A loop tryptophan sits at the center of this site on thioredoxin from Nonlabens, and the binder is an antibody Fv. Every structure and binding effect described here is predicted by computation, and none is measured at the bench.

Target sequence: MSKFGELINTEKPVLLSFFTEWNEESQSMQDILKNVAATLGDQAKVIKINVDKNVELSNALRIKTLPTFILYKSGEMMWRQSGIQDGNALVTLLQQYS

Starting design: VH: QVQLKESGPGLVAPSQSLSITCTVSGFSLTSYHVHWVRQPPGKGLEWLGVIFRRGKTYYNSALMSRLSINRDNSKSQVFLKLNSLQTDDTAIYYCARTLGRDSGEMAYWGQGTLVTVSA VL: DIQMTQSPASLSASVGETVTITCRASENIDRVLAWYQHKQGKSPQLLVYNANTLAEGVPSRFSGSGSGTQFSLKINSLQPEDFGSYYCQHPSPSSNTFGGGTKLEIK

Predicted starting complex, target first:
């Protein structure tokens, strides 16, 4: 099983957040995602993926605009959205799958 | 066609300020980042700084006390200012646009402008 | 800041030879590395990005490789137009450093 497959193949919801240092919109999500992770504790995983360091994965997932968020549970994509997200909306979403 | 062209003063005295204008065409300054790079005679490329498509700037830490980058989006111009010139600021100065909107690689370059700092 | 150490500083080779230029980063940069060619009197040209992706219009005799801290640019079957200087660079807004360069001269 690939390292990516291991990452997303959990019973907990896993929120992936795609970003780069060259995209200010995705950089603005950093503190918000920290708070989302802190609020959820061990109910969910919040993982930031640097597109510049994960080019093959980002291409395979067709990441076109940043930020992009993908929610996985048990290896399945349950939700995907591009653009800045509200932190409370992300908490609510992740609680639905936890 | 993406084009960038630098325009500078040619010769400047030490202790004065350098101002260079990068005029761009074929893209909007609000869509791509623009870098400044220089090459002193007989030396390698030195990155000076970048202005992001949304206007945030980053500078080479060795130069940031003397360096500023600004722009006028309506005129398609990016400005480099370097204060307190010394003779070792003599170089060819380039502006360059990134490959993509949110990438850092410098894919499109101006022709460069030589600036000589001499008494 | 991340330091980029290029070697060799200069290299002499004949047309038709194959050469390799190396670049070492002071810390792990994954594959976030670009290569540029700079001929005297010309503007720099992007050759490779993401360590091994060839930029549009660049001849296939150029190839990049490496990840982590060790990177290489290989030029197969050198042509007269390949002589000049080559620079590696880690494109990061906070530490956007070039290597010291490699001057490739005709033997």

Binder residues carry HC (heavy chain) or LC (light chain), and unprefixed residues belong to the target. Numbering is sequential along each chain and follows no antibody scheme.

At the start, W22 is surrounded by HC H33, HC H35, HC F52, LC P91 and LC P93. CDR-H2 faces the acidic helix residues E24 and E25, CDR-H3 meets N23, and CDR-L1 covers D52, K53 and E56. Each mutant is built on and compared with the reference, the best design so far.

## Mutant 1

HC G104T with LC N96Y is predicted to impair binding severely. The original residues, in CDR-H3 and CDR-L3, only graze W22, and the mutant cannot be placed reliably on the target. Larger side chains may crowd the tryptophan, but neither is tested alone. The starting design remains the reference.

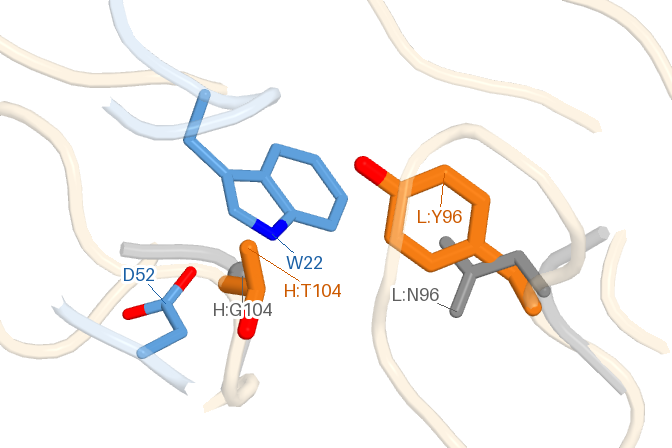
HC G104T and LC N96Y are laid onto the reference pose near W22 and D52, with old side chains gray, new ones orange and target residues blue. Only one of the repeated predictions is pictured each time, with dashes for its possible hydrogen bonds; only those that persist from model to model count as bonds in the text.

## Mutant 2

HC F52H plus LC P93V is strongly disfavored by the calculation. In CDR-H2, histidine keeps the phenylalanine's contacts with W22 and E24 and adds a hydrogen bond to E24. Valine rests against E21 and W22, as proline does. These contacts do not explain the loss, and both mutations are dropped.

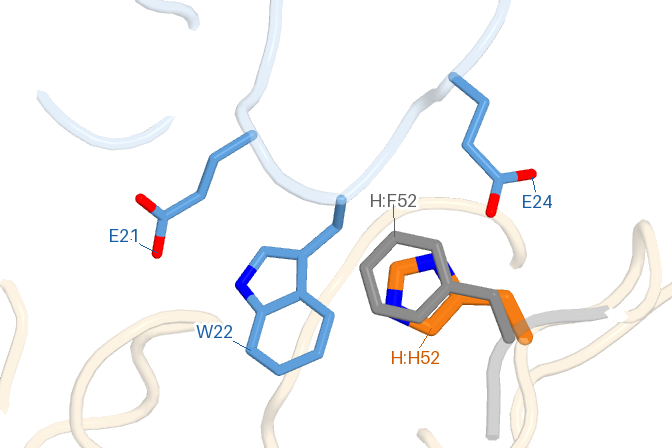
HC F52H is shown with E21, W22 and E24.

## Mutant 3

LC P91Y leaves predicted binding about the same. This CDR-L3 position gives up its backbone hydrogen bond to W22 and now only brushes it, while HC V50 gains contact with the tryptophan. The changes may offset each other, and the reference keeps proline.

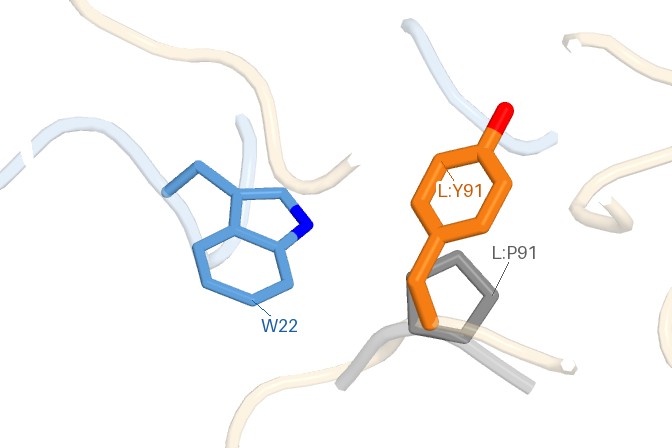
LC P91Y appears beside W22.

## Mutant 4

HC H35D is predicted to weaken binding. Histidine lies against W22, whereas aspartate finds no lasting contact with the target. A short, charged side chain is probably a poor neighbor for the indole ring. Despite a new hydrogen bond from LC S94 to E21, the mutant is set aside.

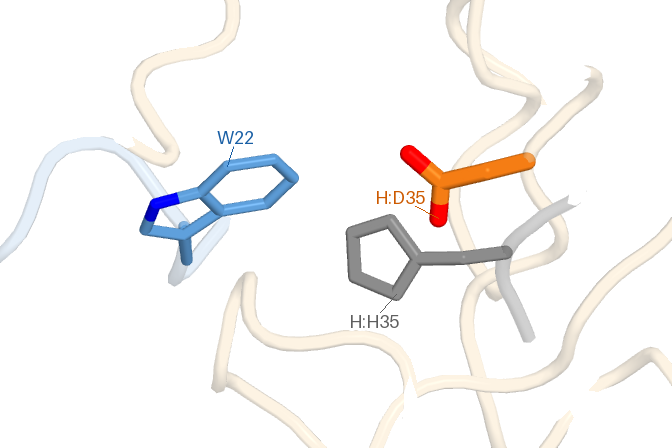
HC H35D is shown next to W22.

## Mutant 5

Together, HC K56N and HC D102H are predicted to destabilize the complex greatly. Asparagine loses most of the lysine's packing against E24. Histidine preserves the packing and hydrogen bond with N23 and removes a negative charge near E25. The lost E24 contact may matter, but the pair does not separate the causes. Neither mutation is kept.

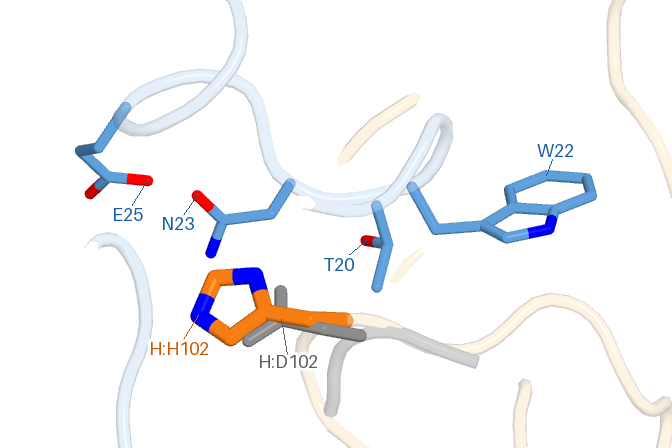
HC D102H is drawn with T20, W22, N23 and E25.

## Mutant 6

Combining HC F52S with LC P91Y is predicted to impair binding. Serine hydrogen-bonds to E24 but loses the ring's packing against W22 and E24. The tyrosine retains the backbone bond to W22 this time, and HC V50 again meets the tryptophan. Farther away, the LC R31 salt bridge to E56 and the LC V32 contact with D52 disappear. Since LC P91Y alone is roughly neutral, serine is the likelier cause. The reference stands.

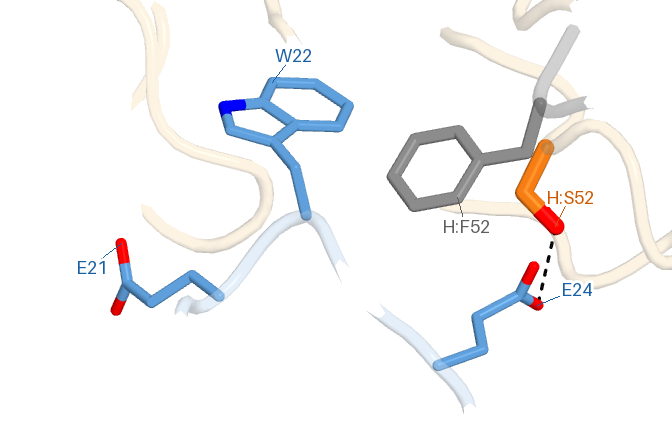
HC F52S is shown near E21, W22 and E24.

## Mutant 7

HC D102M with LC D30S makes little difference to predicted binding. Methionine loses the hydrogen bond to N23 but still lies against it, reaches L66 and removes the like charge near E25. In CDR-L1, serine stays against K53 without the salt bridge. A hydrophobic gain may balance the polar losses, and neither mutation is adopted.

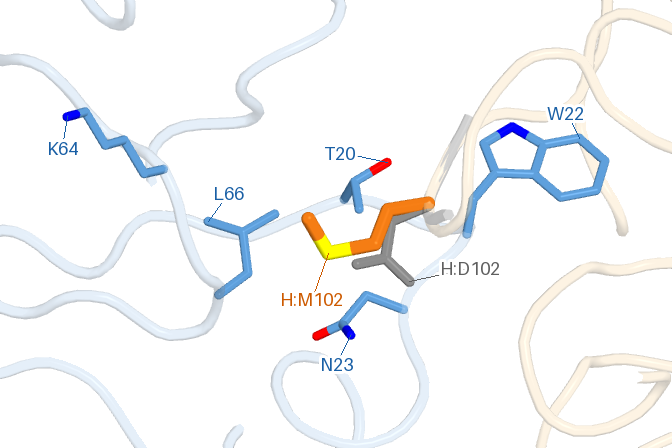
HC D102M appears with T20, W22, N23, K64 and L66.

## Mutant 8

The pair HC F52Y and LC R31N is predicted to weaken binding sharply. In the reference, phenylalanine contacts W22 and E24, and arginine pairs with E56. The mutant has no trustworthy pose, so a poorly accommodated hydroxyl and a lost salt bridge are only possible explanations. Both mutations are discarded.

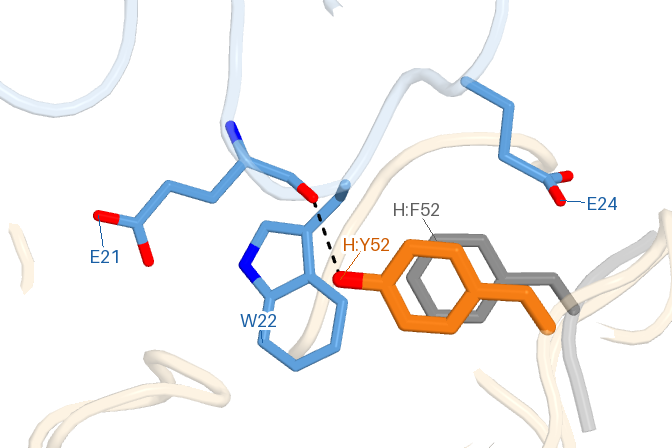
HC F52Y is drawn beside E21, W22 and E24.

## Mutant 9

HC R54L plus LC S92E is about neutral in the calculation. Leucine gives up the salt bridge to E25 but still packs against E24 and E25. The backbones of HC L54, HC G55 and HC K56 gain hydrogen bonds to E24, and LC N96 settles against W22. Meanwhile, LC E92 replaces a hydrogen bond to E21 with a like charge close by, which may cancel those gains. The reference is unchanged.

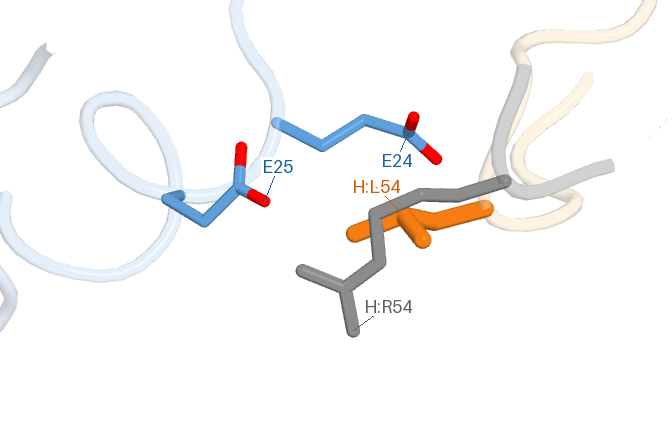
HC R54L is shown with E24 and E25.

## Mutant 10

HC D102V is disfavored by the calculation. Valine still touches N23 but cannot hydrogen-bond through its side chain, and it reaches nothing new. Removing the charge near E25 is apparently insufficient when nothing replaces the lost bond. The mutation is dropped.

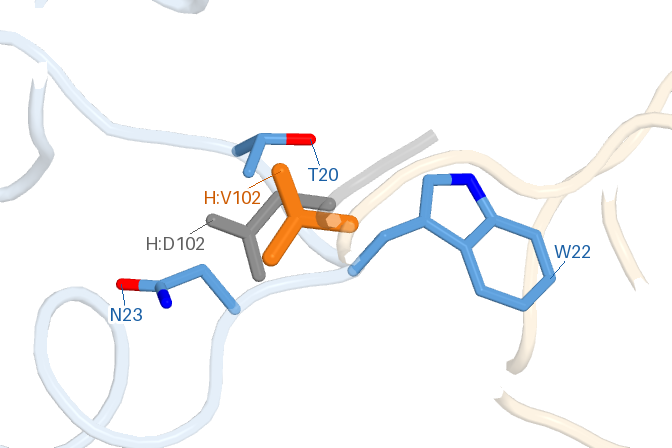
HC D102V appears near T20, W22 and N23.

## Mutant 11

HC D102Y is predicted to strengthen binding. Tyrosine gives up the aspartate's hydrogen bond to N23 but keeps the packing, extends across T65 and L66, and hydrogen-bonds to the L66 backbone. The like charge near E25 is gone. HC R53 now bonds to N23, and the HC K56 backbone to E24. A long ring with a polar tip seems well suited to reaching this second target loop. This mutant becomes the reference.

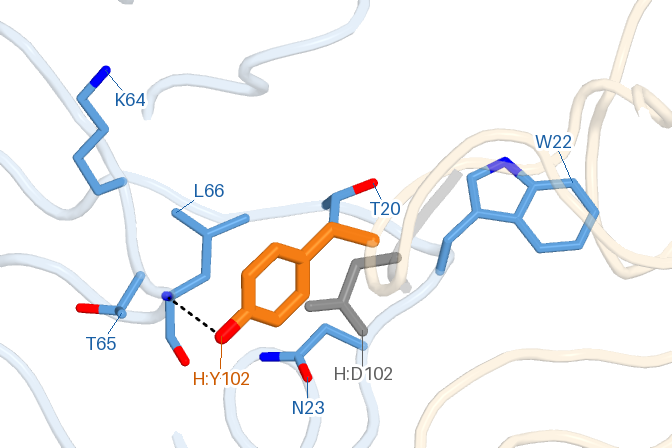
HC D102Y is shown with T20, W22, N23, K64, T65 and L66.

## Mutant 12

HC F52D is predicted to destabilize the complex severely. The ring that contacts W22 and E24 is removed, and no reliable pose emerges. Aspartate plausibly both uncovers the tryptophan and repels E24. Phenylalanine stays.

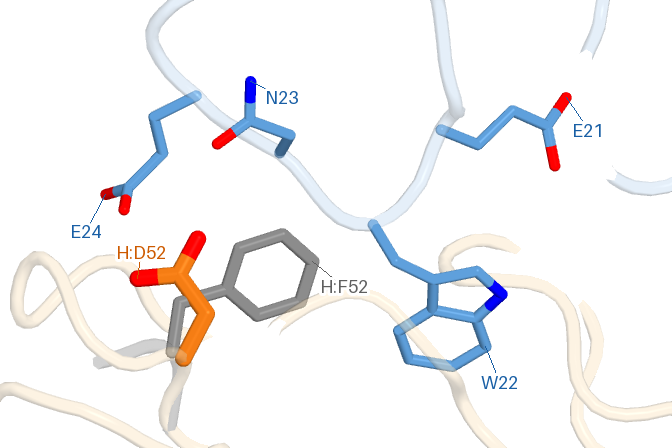
HC F52D is laid onto the reference pose near E21, W22, N23 and E24.

## Mutant 13

The reversion HC Y102D, together with LC D30N, is predicted to weaken binding. Aspartate contacts W22 and bonds to N23, but abandons T65 and L66 and restores the charge near E25. HC R53 loses its bond to N23, and HC K56 releases E24. Asparagine touches K53 without a salt bridge. The result fits the value of tyrosine seen in mutant 11, though LC D30N may contribute. Neither mutation is retained.

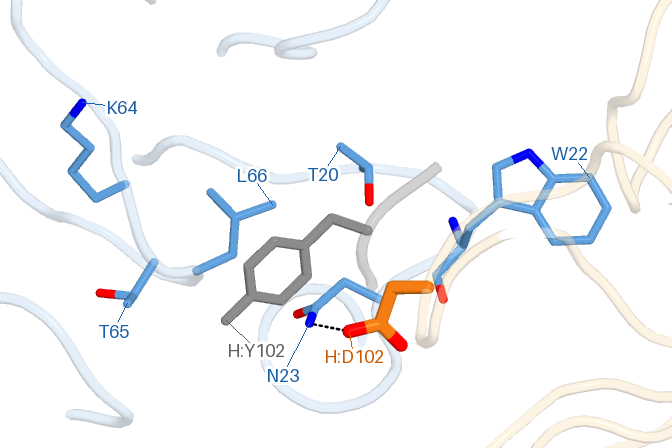
HC Y102D is drawn with T20, W22, N23, K64, T65 and L66.

## Mutant 14

HC S103P with LC P91L is heavily disfavored by the calculation. Proline, like serine, hardly reaches W22, while leucine loses the backbone hydrogen bond to it. LC N50 gains contact with V55, but HC R53 loses its bond to N23 and HC R54 its packing against E25. Mutant 3 loses the same W22 bond without penalty, so that loss alone is an unlikely cause. Proline may distort CDR-H3, or leucine may fit poorly. The reference holds.

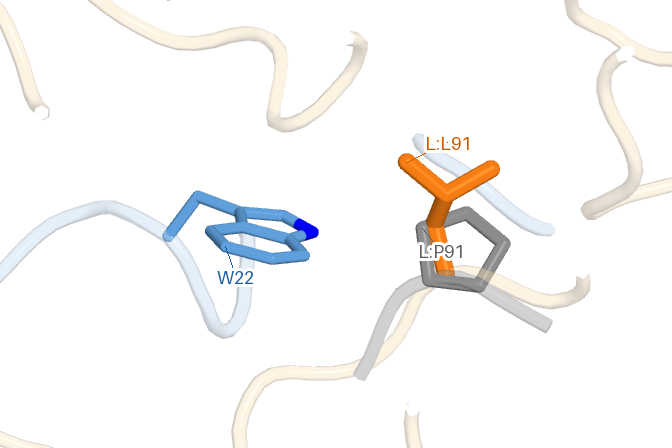
LC P91L is shown beside W22.

## Mutant 15

Pairing HC R54L with LC V32I is predicted to improve binding. Leucine keeps the backbone bond to E24 and the packing against E24 and E25, losing only the salt bridge. Isoleucine contacts D52 and K53, as valine does. Better nonpolar fit is plausible, but the contacts reveal no clear gain and neither mutation can be credited alone. Both enter the reference.

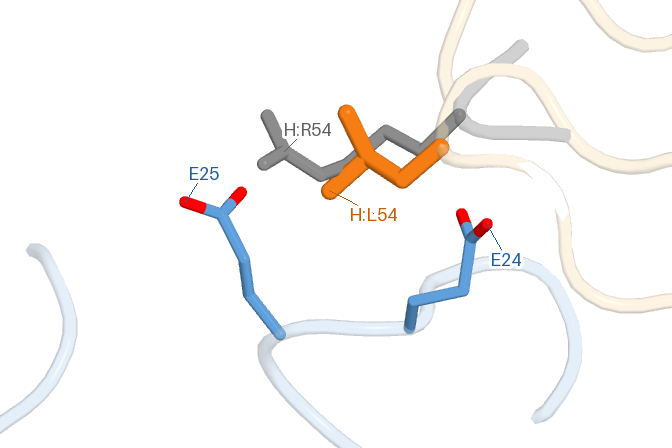
HC R54L appears alongside E24 and E25.

## Mutant 16

HC S103R and LC N50M together are predicted to stabilize the complex. Where serine only skims W22, arginine forms a salt bridge with D52. In CDR-L2, methionine also packs against D52, replacing an asparagine with no persistent target contact. Charge pairing, added packing or both may account for the gain. Both mutations are carried forward, and HC Y102 now also touches T20.

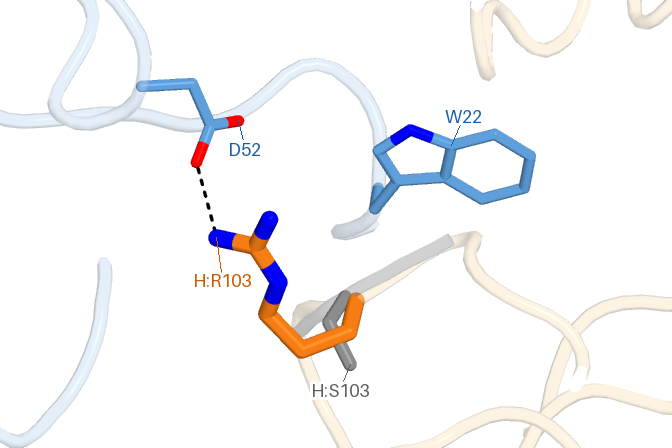
HC S103R is shown with W22 and D52.

## Final design

Mutant 16 is the best design overall and is predicted to bind far better than the start. It carries HC R54L, HC D102Y, HC S103R, LC V32I and LC N50M, and its interface is modelled with confidence.

Final sequence: VH: QVQLKESGPGLVAPSQSLSITCTVSGFSLTSYHVHWVRQPPGKGLEWLGVIFRLGKTYYNSALMSRLSINRDNSKSQVFLKLNSLQTDDTAIYYCARTLGRYRGEMAYWGQGTLVTVSA VL: DIQMTQSPASLSASVGETVTITCRASENIDRILAWYQHKQGKSPQLLVYMANTLAEGVPSRFSGSGSGTQFSLKINSLQPEDFGSYYCQHPSPSSNTFGGGTKLEIK

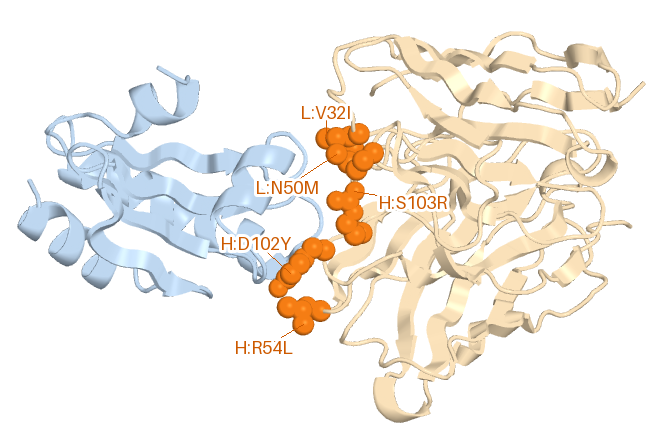
The final complex is shown with the target pale blue, the binder pale orange and the side chains that differ from the start as orange spheres.

## What the target wants

The predictions favor keeping W22 enclosed by rings: HC H33, HC H35, HC F52 and LC P93, supported by hydrogen bonds from HC H33 and the LC P91 backbone. Aspartate at HC 35 or HC 52 is disfavored, as is every tested mutant that replaces HC F52, although most carry a second mutation.

The clearest single gain is tyrosine at HC 102, which spans N23, T65 and L66 and bonds to the target backbone. A short hydrophobic valine there is disfavored.

Around the acidic residues, the calculation favors a mix of positive charge and nonpolar packing. HC R53, HC R103 and LC R31 pair with E25, D52 and E56, respectively. HC L54 and HC K56 hold E24 through packing and backbone bonds, and LC I32 and LC M50 lie against D52. The mutations among these are supported only as pairs.

The predictions argue against placing acidic side chains near E24 and E25. They also disfavor HC G104T with LC N96Y, and HC S103P with LC P91L, both of which alter the loops bordering W22.